# Mutating a nanobody against a STAS domain protein

The target is a STAS domain-containing protein from an unclassified Amycolatopsis.

Target sequence: MPSHENASAGSSADDSLVVARRHIDGVTVLTVTGEVDLLTVADFTAALGSVPPGPLALDLTGVTFLDSSGINAILRASGKVEAAGDRLLVIADIADETDTVGRPLRLSGADELLTFAPSVTAALARLR

Starting nanobody, numbered sequentially: QVQLVESGGGLVQAGGSLTLSCVASGRTDSIRLMGWFRQAPGKEREFVAAITFSDGSTNYADSVKGRFTISRDDAKNTVYLQMNSLKPEETAVYYCAALVLDREGDVIRIKTYWGQGTQVTVSS

Folding the sequences together gives this model.
Amino acid sequence: MPSHENASAGSSADDSLVVARRHIDGVTVLTVTGEVDLLTVADFTAALGSVPPGPLALDLTGVTFLDSSGINAILRASGKVEAAGDRLLVIADIADETDTVGRPLRLSGADELLTFAPSVTAALARLR
Amino acid sequence: QVQLVESGGGLVQAGGSLTLSCVASGRTDSIRLMGWFRQAPGKEREFVAAITFSDGSTNYADSVKGRFTISRDDAKNTVYLQMNSLKPEETAVYYCAALVLDREGDVIRIKTYWGQGTQVTVSS
Repeated sequence: MPSHENASAGSSADDSLVVARRHIDGVTVLTVTGEVDLLTVADFTAALGSVPPGPLALDLTGVTFLDSSGINAILRASGKVEAAGDRLLVIADIADETDTVGRPLRLSGADELLTFAPSVTAALARLR
Repeated sequence: QVQLVESGGGLVQAGGSLTLSCVASGRTDSIRLMGWFRQAPGKEREFVAAITFSDGSTNYADSVKGRFTISRDDAKNTVYLQMNSLKPEETAVYYCAALVLDREGDVIRIKTYWGQGTQVTVSS
């Protein structure tokens, strides 16, 4: 009965994924917020592919869900950046066993193929 | 900017079939994907099925594979969920969802719009 009262509202919206790009001192910073999963990964991949050549800081601290499709997209982006002679640093808490990003990266083994920084500031210091 | 209206819910006997539909209206040109989620009392909303608009590819939760089919009427911005061999544990409110791309400059947003839901009750 109460749910029928909102017929005029019809629908509501949430941001499921937000990817924001900045360029700081020759480094591209992508800040990712929300879910990276089978439903959103195509757009996440497109955002990674639109990054101009150069070093990349990938800030995953706002990510609330990361599955195997998202992990594969990150690994492919890392390979592409490194093949061009640049570096990719991932900002995530890899040491926290309960971290929403660090845990799936460790369980998949992808953490052994990626380089991490504790913050965007630390990543920029290493990539400049 | 997108509104979703579900229909087709109701009471059905275990082993029976039901077809849900969802009509999208409003700014529908940026819809990337439509799908179905469900929420049983006391449980979290779970994914059921989705269809991607660009290539028609489909994805299903493991629990419904082989029994449920999602399809799309391209001309009407409508998706359907054919549910066969229904089980009592599939009693839930079924929600239609649409994933919409919203790009502004260097920011990409994927927004998920939700319908009000339609009740499906499977009696044993």

All structures and effects on binding described here are computed, not measured.

## V to I at position 107

What does one extra carbon do in CDR3?

Predicted binding holds steady. Either side chain rests against target A20, so the added carbon seems to find nothing new. The starting design remains the running best.

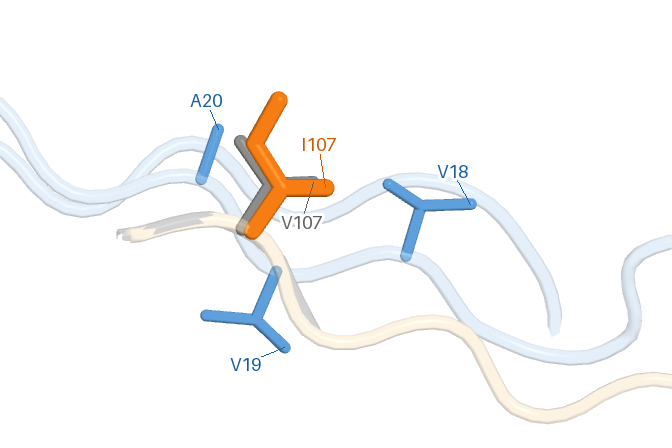
V to I at position 107, with the old side chain gray, the new orange, and target V18, V19 and A20 blue. These views use one predicted model apiece and draw its polar contacts as dashes; some don't hold up in repeat predictions, and the text doesn't count them.

## D to W at position 106, Y to L at position 113

How does this CDR3 pair fare?

It brings a predicted loss. Binder W106 keeps the backbone hydrogen bond to target R21 but cannot form the salt bridge. Binder L113 still meets target A13, while framework F47 leaves target L39. Neither mutation can be blamed individually.

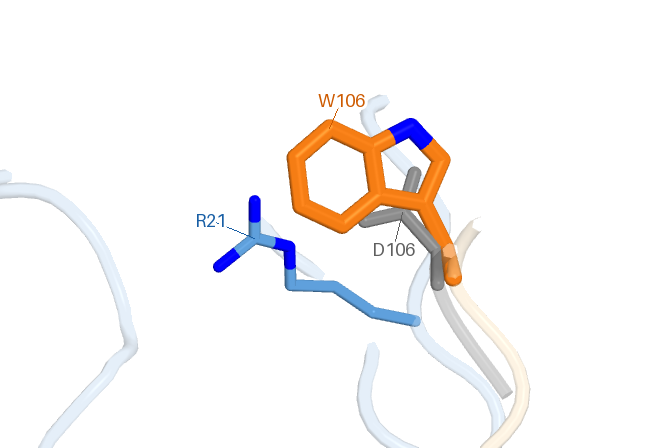
D to W at position 106, beside target R21.

## L to R at position 99

What happens when this CDR3 leucine becomes charged?

A large predicted loss follows. Arginine still lies against target L39 and adds a hydrogen bond to its backbone, but confining a charge beside a hydrophobic side chain probably costs more than that bond returns.

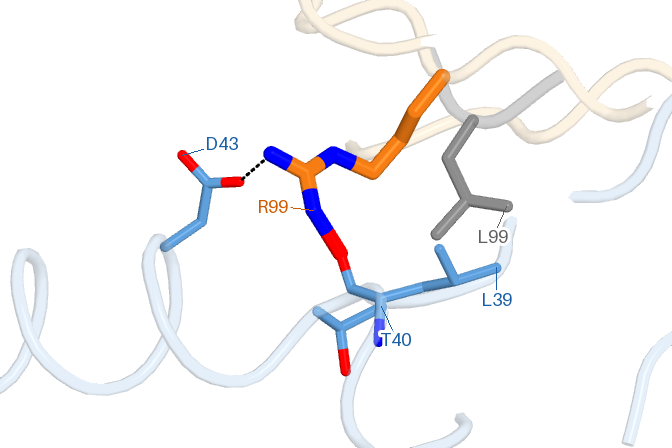
L to R at position 99, with target L39, T40 and D43.

## D to T at position 106

Does removing this CDR3 charge matter?

The prediction hardly moves, and aspartate stays. Threonine trades the salt bridge with target R21 for another hydrogen bond to its backbone, suggesting that the bridge is replaceable.

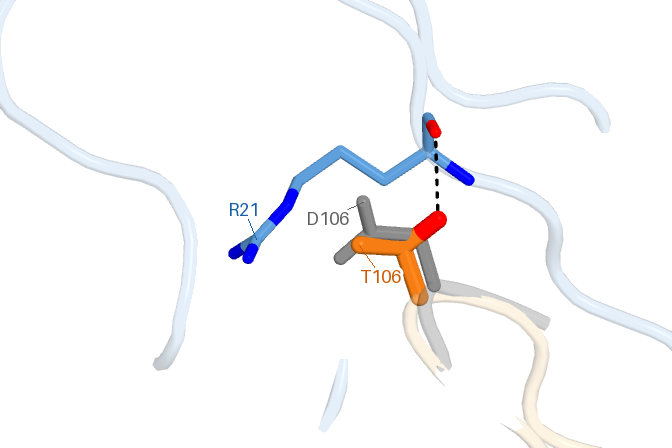
D to T at position 106, beside target R21.

## R to F at position 32, D to V at position 106, T to S at position 112

What comes of changing CDR1 and CDR3 together?

The predicted loss is large. The original residues form salt bridges with target D43 and R21 and hydrogen bonds with target D14 and S16. The mutant cannot be placed reliably, so the cause stays open.

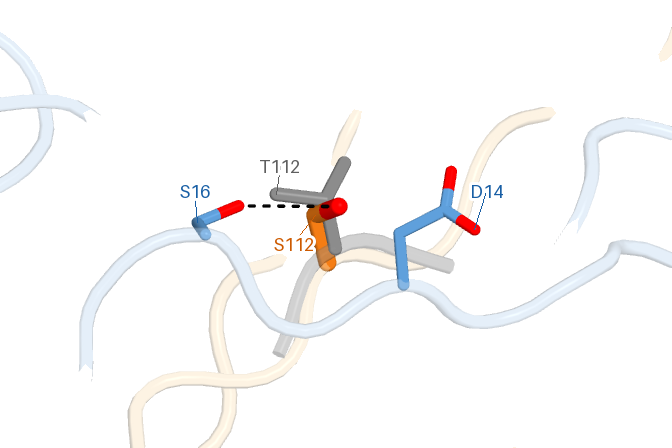
T to S at position 112, with target D14 and S16.

## L to Q at position 33, R to S at position 109, I to L at position 110

How do two neutral polar residues and a leucine perform?

Together they give a predicted loss. In CDR3, S109 gives up the salt bridge to target D15 and packing against target V18, while L110 adds target T40. CDR1 Q33 still touches target L39, but binder F47 no longer does. The individual contributions are not separated here.

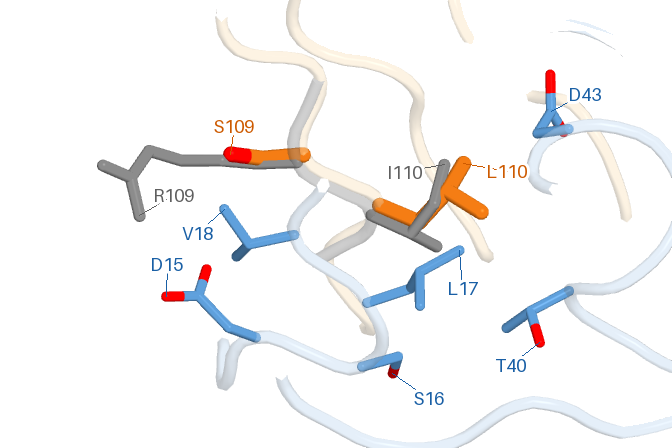
I to L at position 110 and R to S at position 109, with target D15 through V18, T40 and D43.

## K to Q at position 111

What does glutamine offer at this CDR3 site?

There is no appreciable predicted change. Lysine only grazes target D14 through S16, whereas glutamine hydrogen-bonds to target D15. A new bond need not bring a net benefit, and lysine stays.

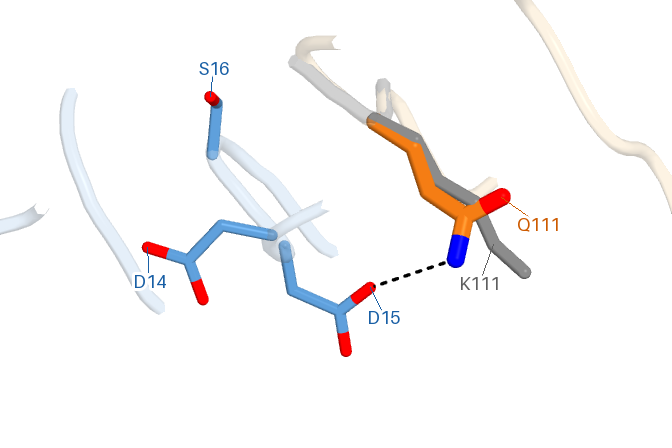
K to Q at position 111, with target D14, D15 and S16.

## R to S at position 109, Y to Q at position 113

How does CDR3 respond to two smaller side chains?

The mutant shows a large predicted loss. The salt bridge to target D15 disappears, along with close packing against target V18 and A13. Binder F47 shifts from target L39 to M1, and binder F37 and W114 meet target H4, apparently without compensating.

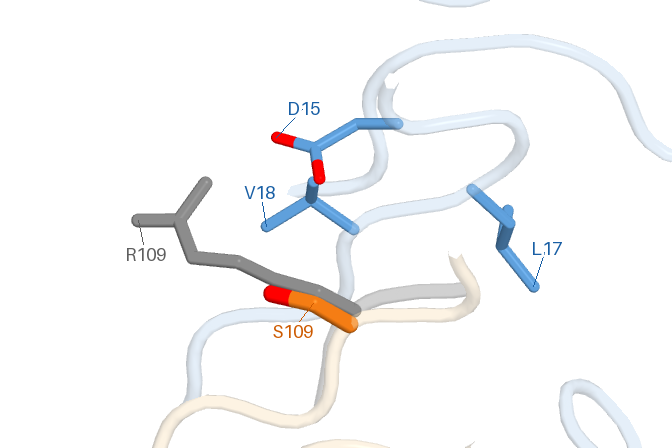
R to S at position 109, with target D15, L17 and V18.

## I to W at position 110

What does a bulky ring do here in CDR3?

It causes a large predicted loss. Isoleucine sits against target L17 and D43, its backbone bonded to target S16 and L17. No dependable complex emerges with tryptophan, which may be too big for that space.

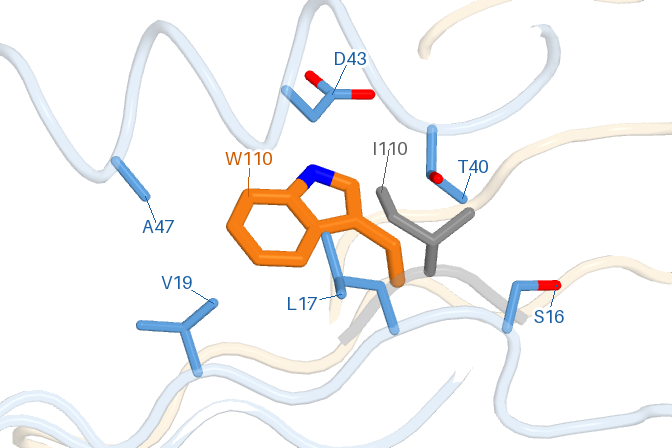
I to W at position 110, with target S16, L17, V19, T40, D43 and A47.

## I to L at position 110

And what about leucine on its own?

This is a predicted gain, and the mutant becomes the running best. Leucine keeps isoleucine's contacts and also reaches target T40, although binder L99 loosens from target L39. Its different branching may fit better between the target's strand and helix.

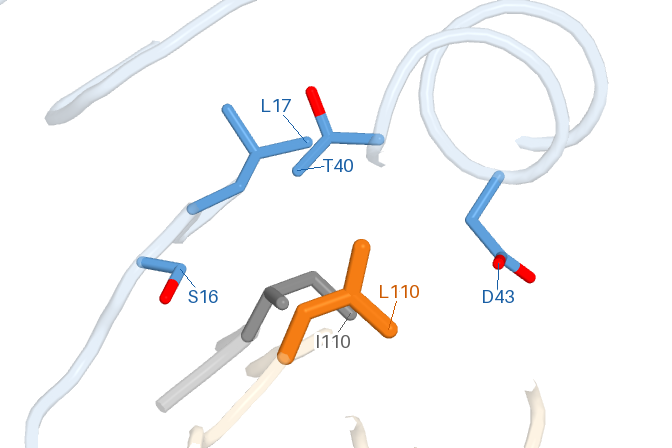
I to L at position 110, with target S16, L17, T40 and D43.

## S to E at position 54, S to I at position 57, I to L at position 108

What follows from two CDR2 mutations and one in CDR3?

A predicted gain carries all three into the running best. Binder positions 54 and 57 make no consistent contact before or after. Position 108 keeps its backbone bond to target V19 and loses touch with target A47. These contacts do not explain the gain.

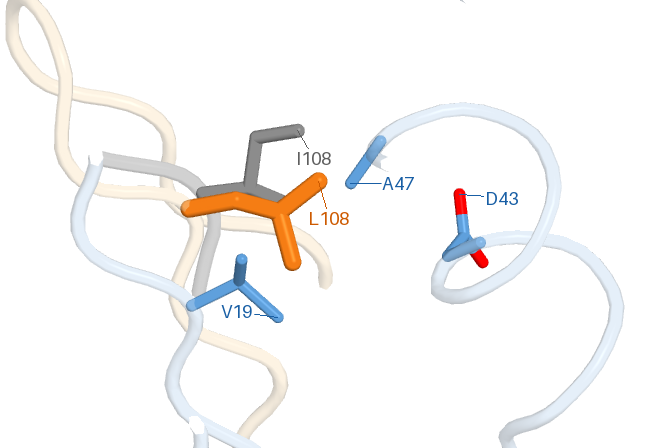
I to L at position 108, with target V19, D43 and A47.

## V to L at position 107, R to M at position 109

How does a more hydrophobic CDR3 fare?

The result is a predicted loss. Packing against target A20 and V18 survives, but methionine cannot pair with target D15. That missing salt bridge is a plausible cause, though position 107 may contribute.

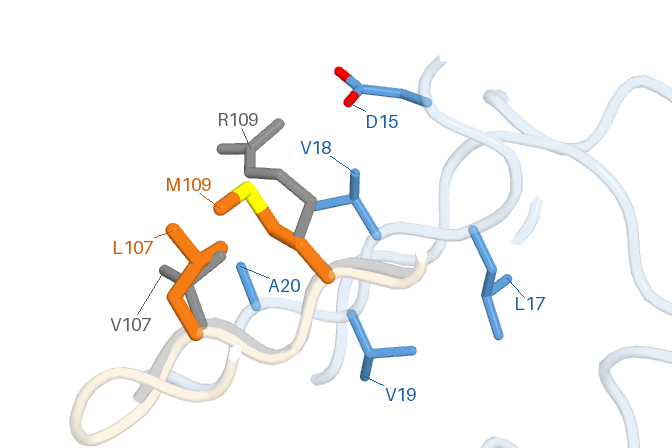
R to M at position 109 and V to L at position 107, with target D15 and L17 through A20.

## T to K at position 112

What does a CDR3 lysine do near target D14?

It produces a predicted loss. The backbone bond to target D14 persists, with no salt bridge added. Threonine's hydrogen bond to target S16 gives way to simple packing, suggesting that a short hydroxyl side chain suits this spot.

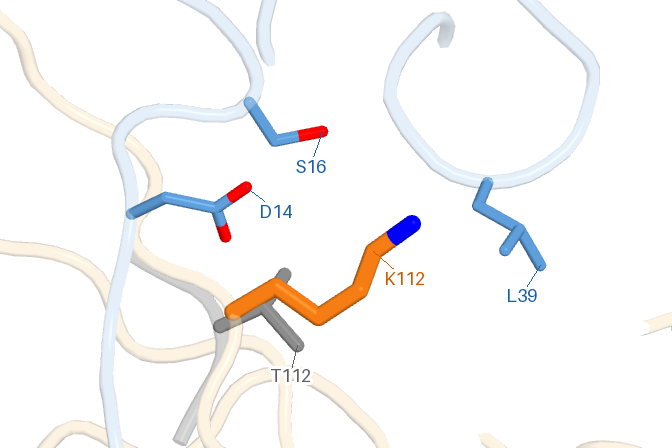
T to K at position 112, with target D14, S16 and L39.

## D to K at position 106, V to M at position 107, L to Q at position 110

Where do these CDR3 mutations lead?

They lead to a large predicted loss, with no trustworthy arrangement on the target. Lysine may repel target R21, aspartate's former partner, and glutamine may be too polar for leucine's place by target L17 and T40. Methionine's effect near target A20 is also unresolved.

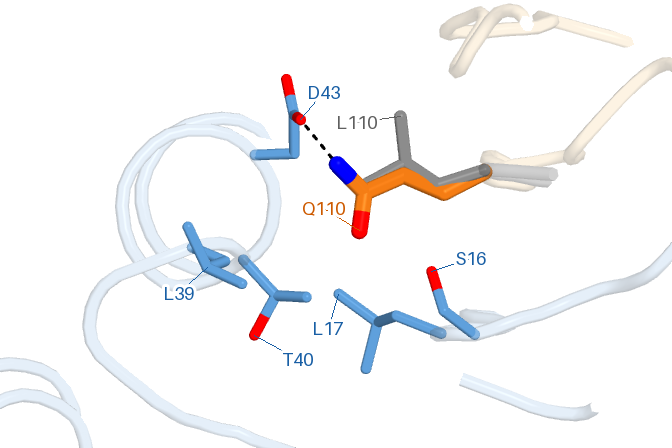
L to Q at position 110, with target S16, L17, L39, T40 and D43.

## N to F at position 59, L to Y at position 99

What is the effect of aromatic rings in CDR2 and CDR3?

The pair earns a predicted gain and joins the running best. Where the old residues only brush the surface, binder F59 packs against target L38 and L39, and binder Y99 against target S16, L39 and T40. Elsewhere, binder W114 gains packing with target S12, and binder L110 loses it with target L17. Fuller coverage of target L38 and L39 probably helps, though neither ring can take sole credit.

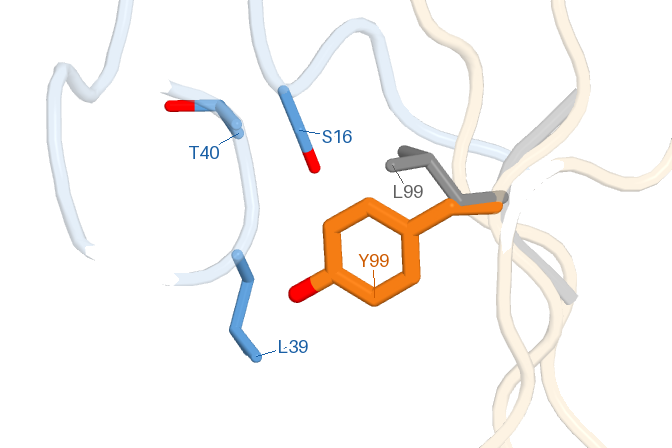
L to Y at position 99, with target S16, L39 and T40.

## R to W at position 32

How does an aromatic ring fare in CDR1?

The predicted loss is large. Arginine forms a salt bridge with target D43, while the tryptophan mutant has no reliable placement. Lost charge, added bulk or both could be responsible.

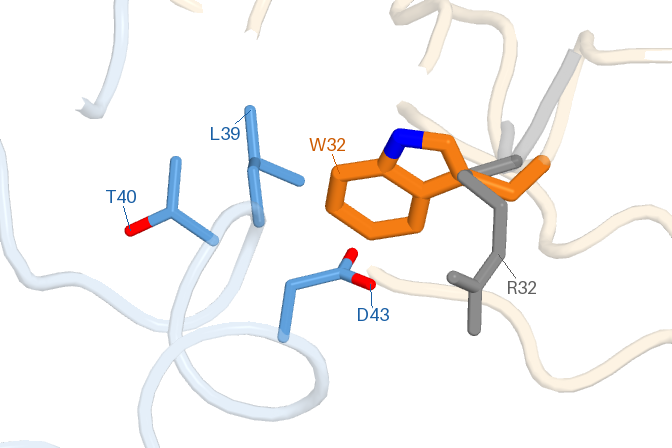
R to W at position 32, laid onto the earlier design's pose, with target L39, T40 and D43.

## F to M at position 59

What if a flexible chain replaces the CDR2 ring?

Predicted binding is essentially unchanged, and phenylalanine stays. Methionine also covers target L38 and L39, so hydrophobic coverage seems to matter more than aromaticity.

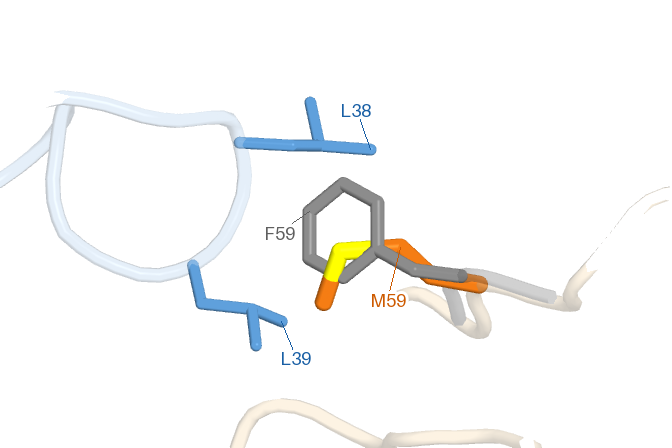
F to M at position 59, with target L38 and L39.

## F to N at position 59, Y to L at position 99, L to I at position 110

What happens when these positions return to their starting residues?

A large predicted loss results. Binder position 59 loses target L39, and position 99 loses target S16 and T40. Binder I110 adds packing with target L17 and D43, and binder F37 with target L39, but these apparently cannot make up the difference.

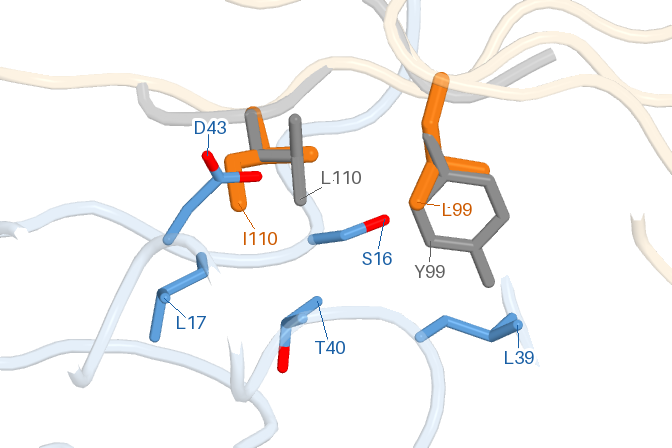
L to I at position 110 and Y to L at position 99, with target S16, L17, L39, T40 and D43.

## What this target wants from a binder

The overall best carries E54, I57, F59, Y99, L108 and L110. It shows a large predicted gain over the start, with a confidently modelled interface.

Final sequence: QVQLVESGGGLVQAGGSLTLSCVASGRTDSIRLMGWFRQAPGKEREFVAAITFEDGITFYADSVKGRFTISRDDAKNTVYLQMNSLKPEETAVYYCAAYVLDREGDVLRLKTYWGQGTQVTVSS

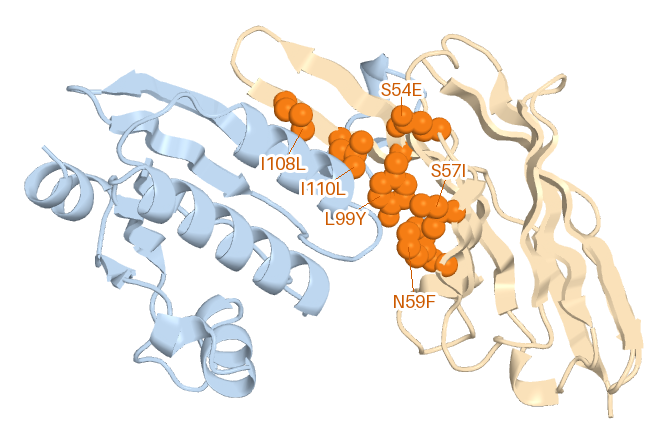
The final complex, with the target pale blue, the binder pale orange and side chains that differ from the start as orange spheres.

The predictions favor a binder whose residues 106 to 114 pair backbone to backbone with the target strand from S12 to R21. Along that stretch, they favor leucine at 110, threonine at 112 for target S16, and probably arginine at 109 for target D15, although that arginine is never mutated alone. Binder positions 106, 107 and 111 tolerate threonine, isoleucine and glutamine, respectively.

Beside the strand, they favor covering the target's L38 and L39 loop with phenylalanine or methionine at 59 together with tyrosine at 99, while keeping binder R32 opposite target D43. They disfavor tryptophan at binder positions 32 and 110, arginine at 99 and lysine at 112.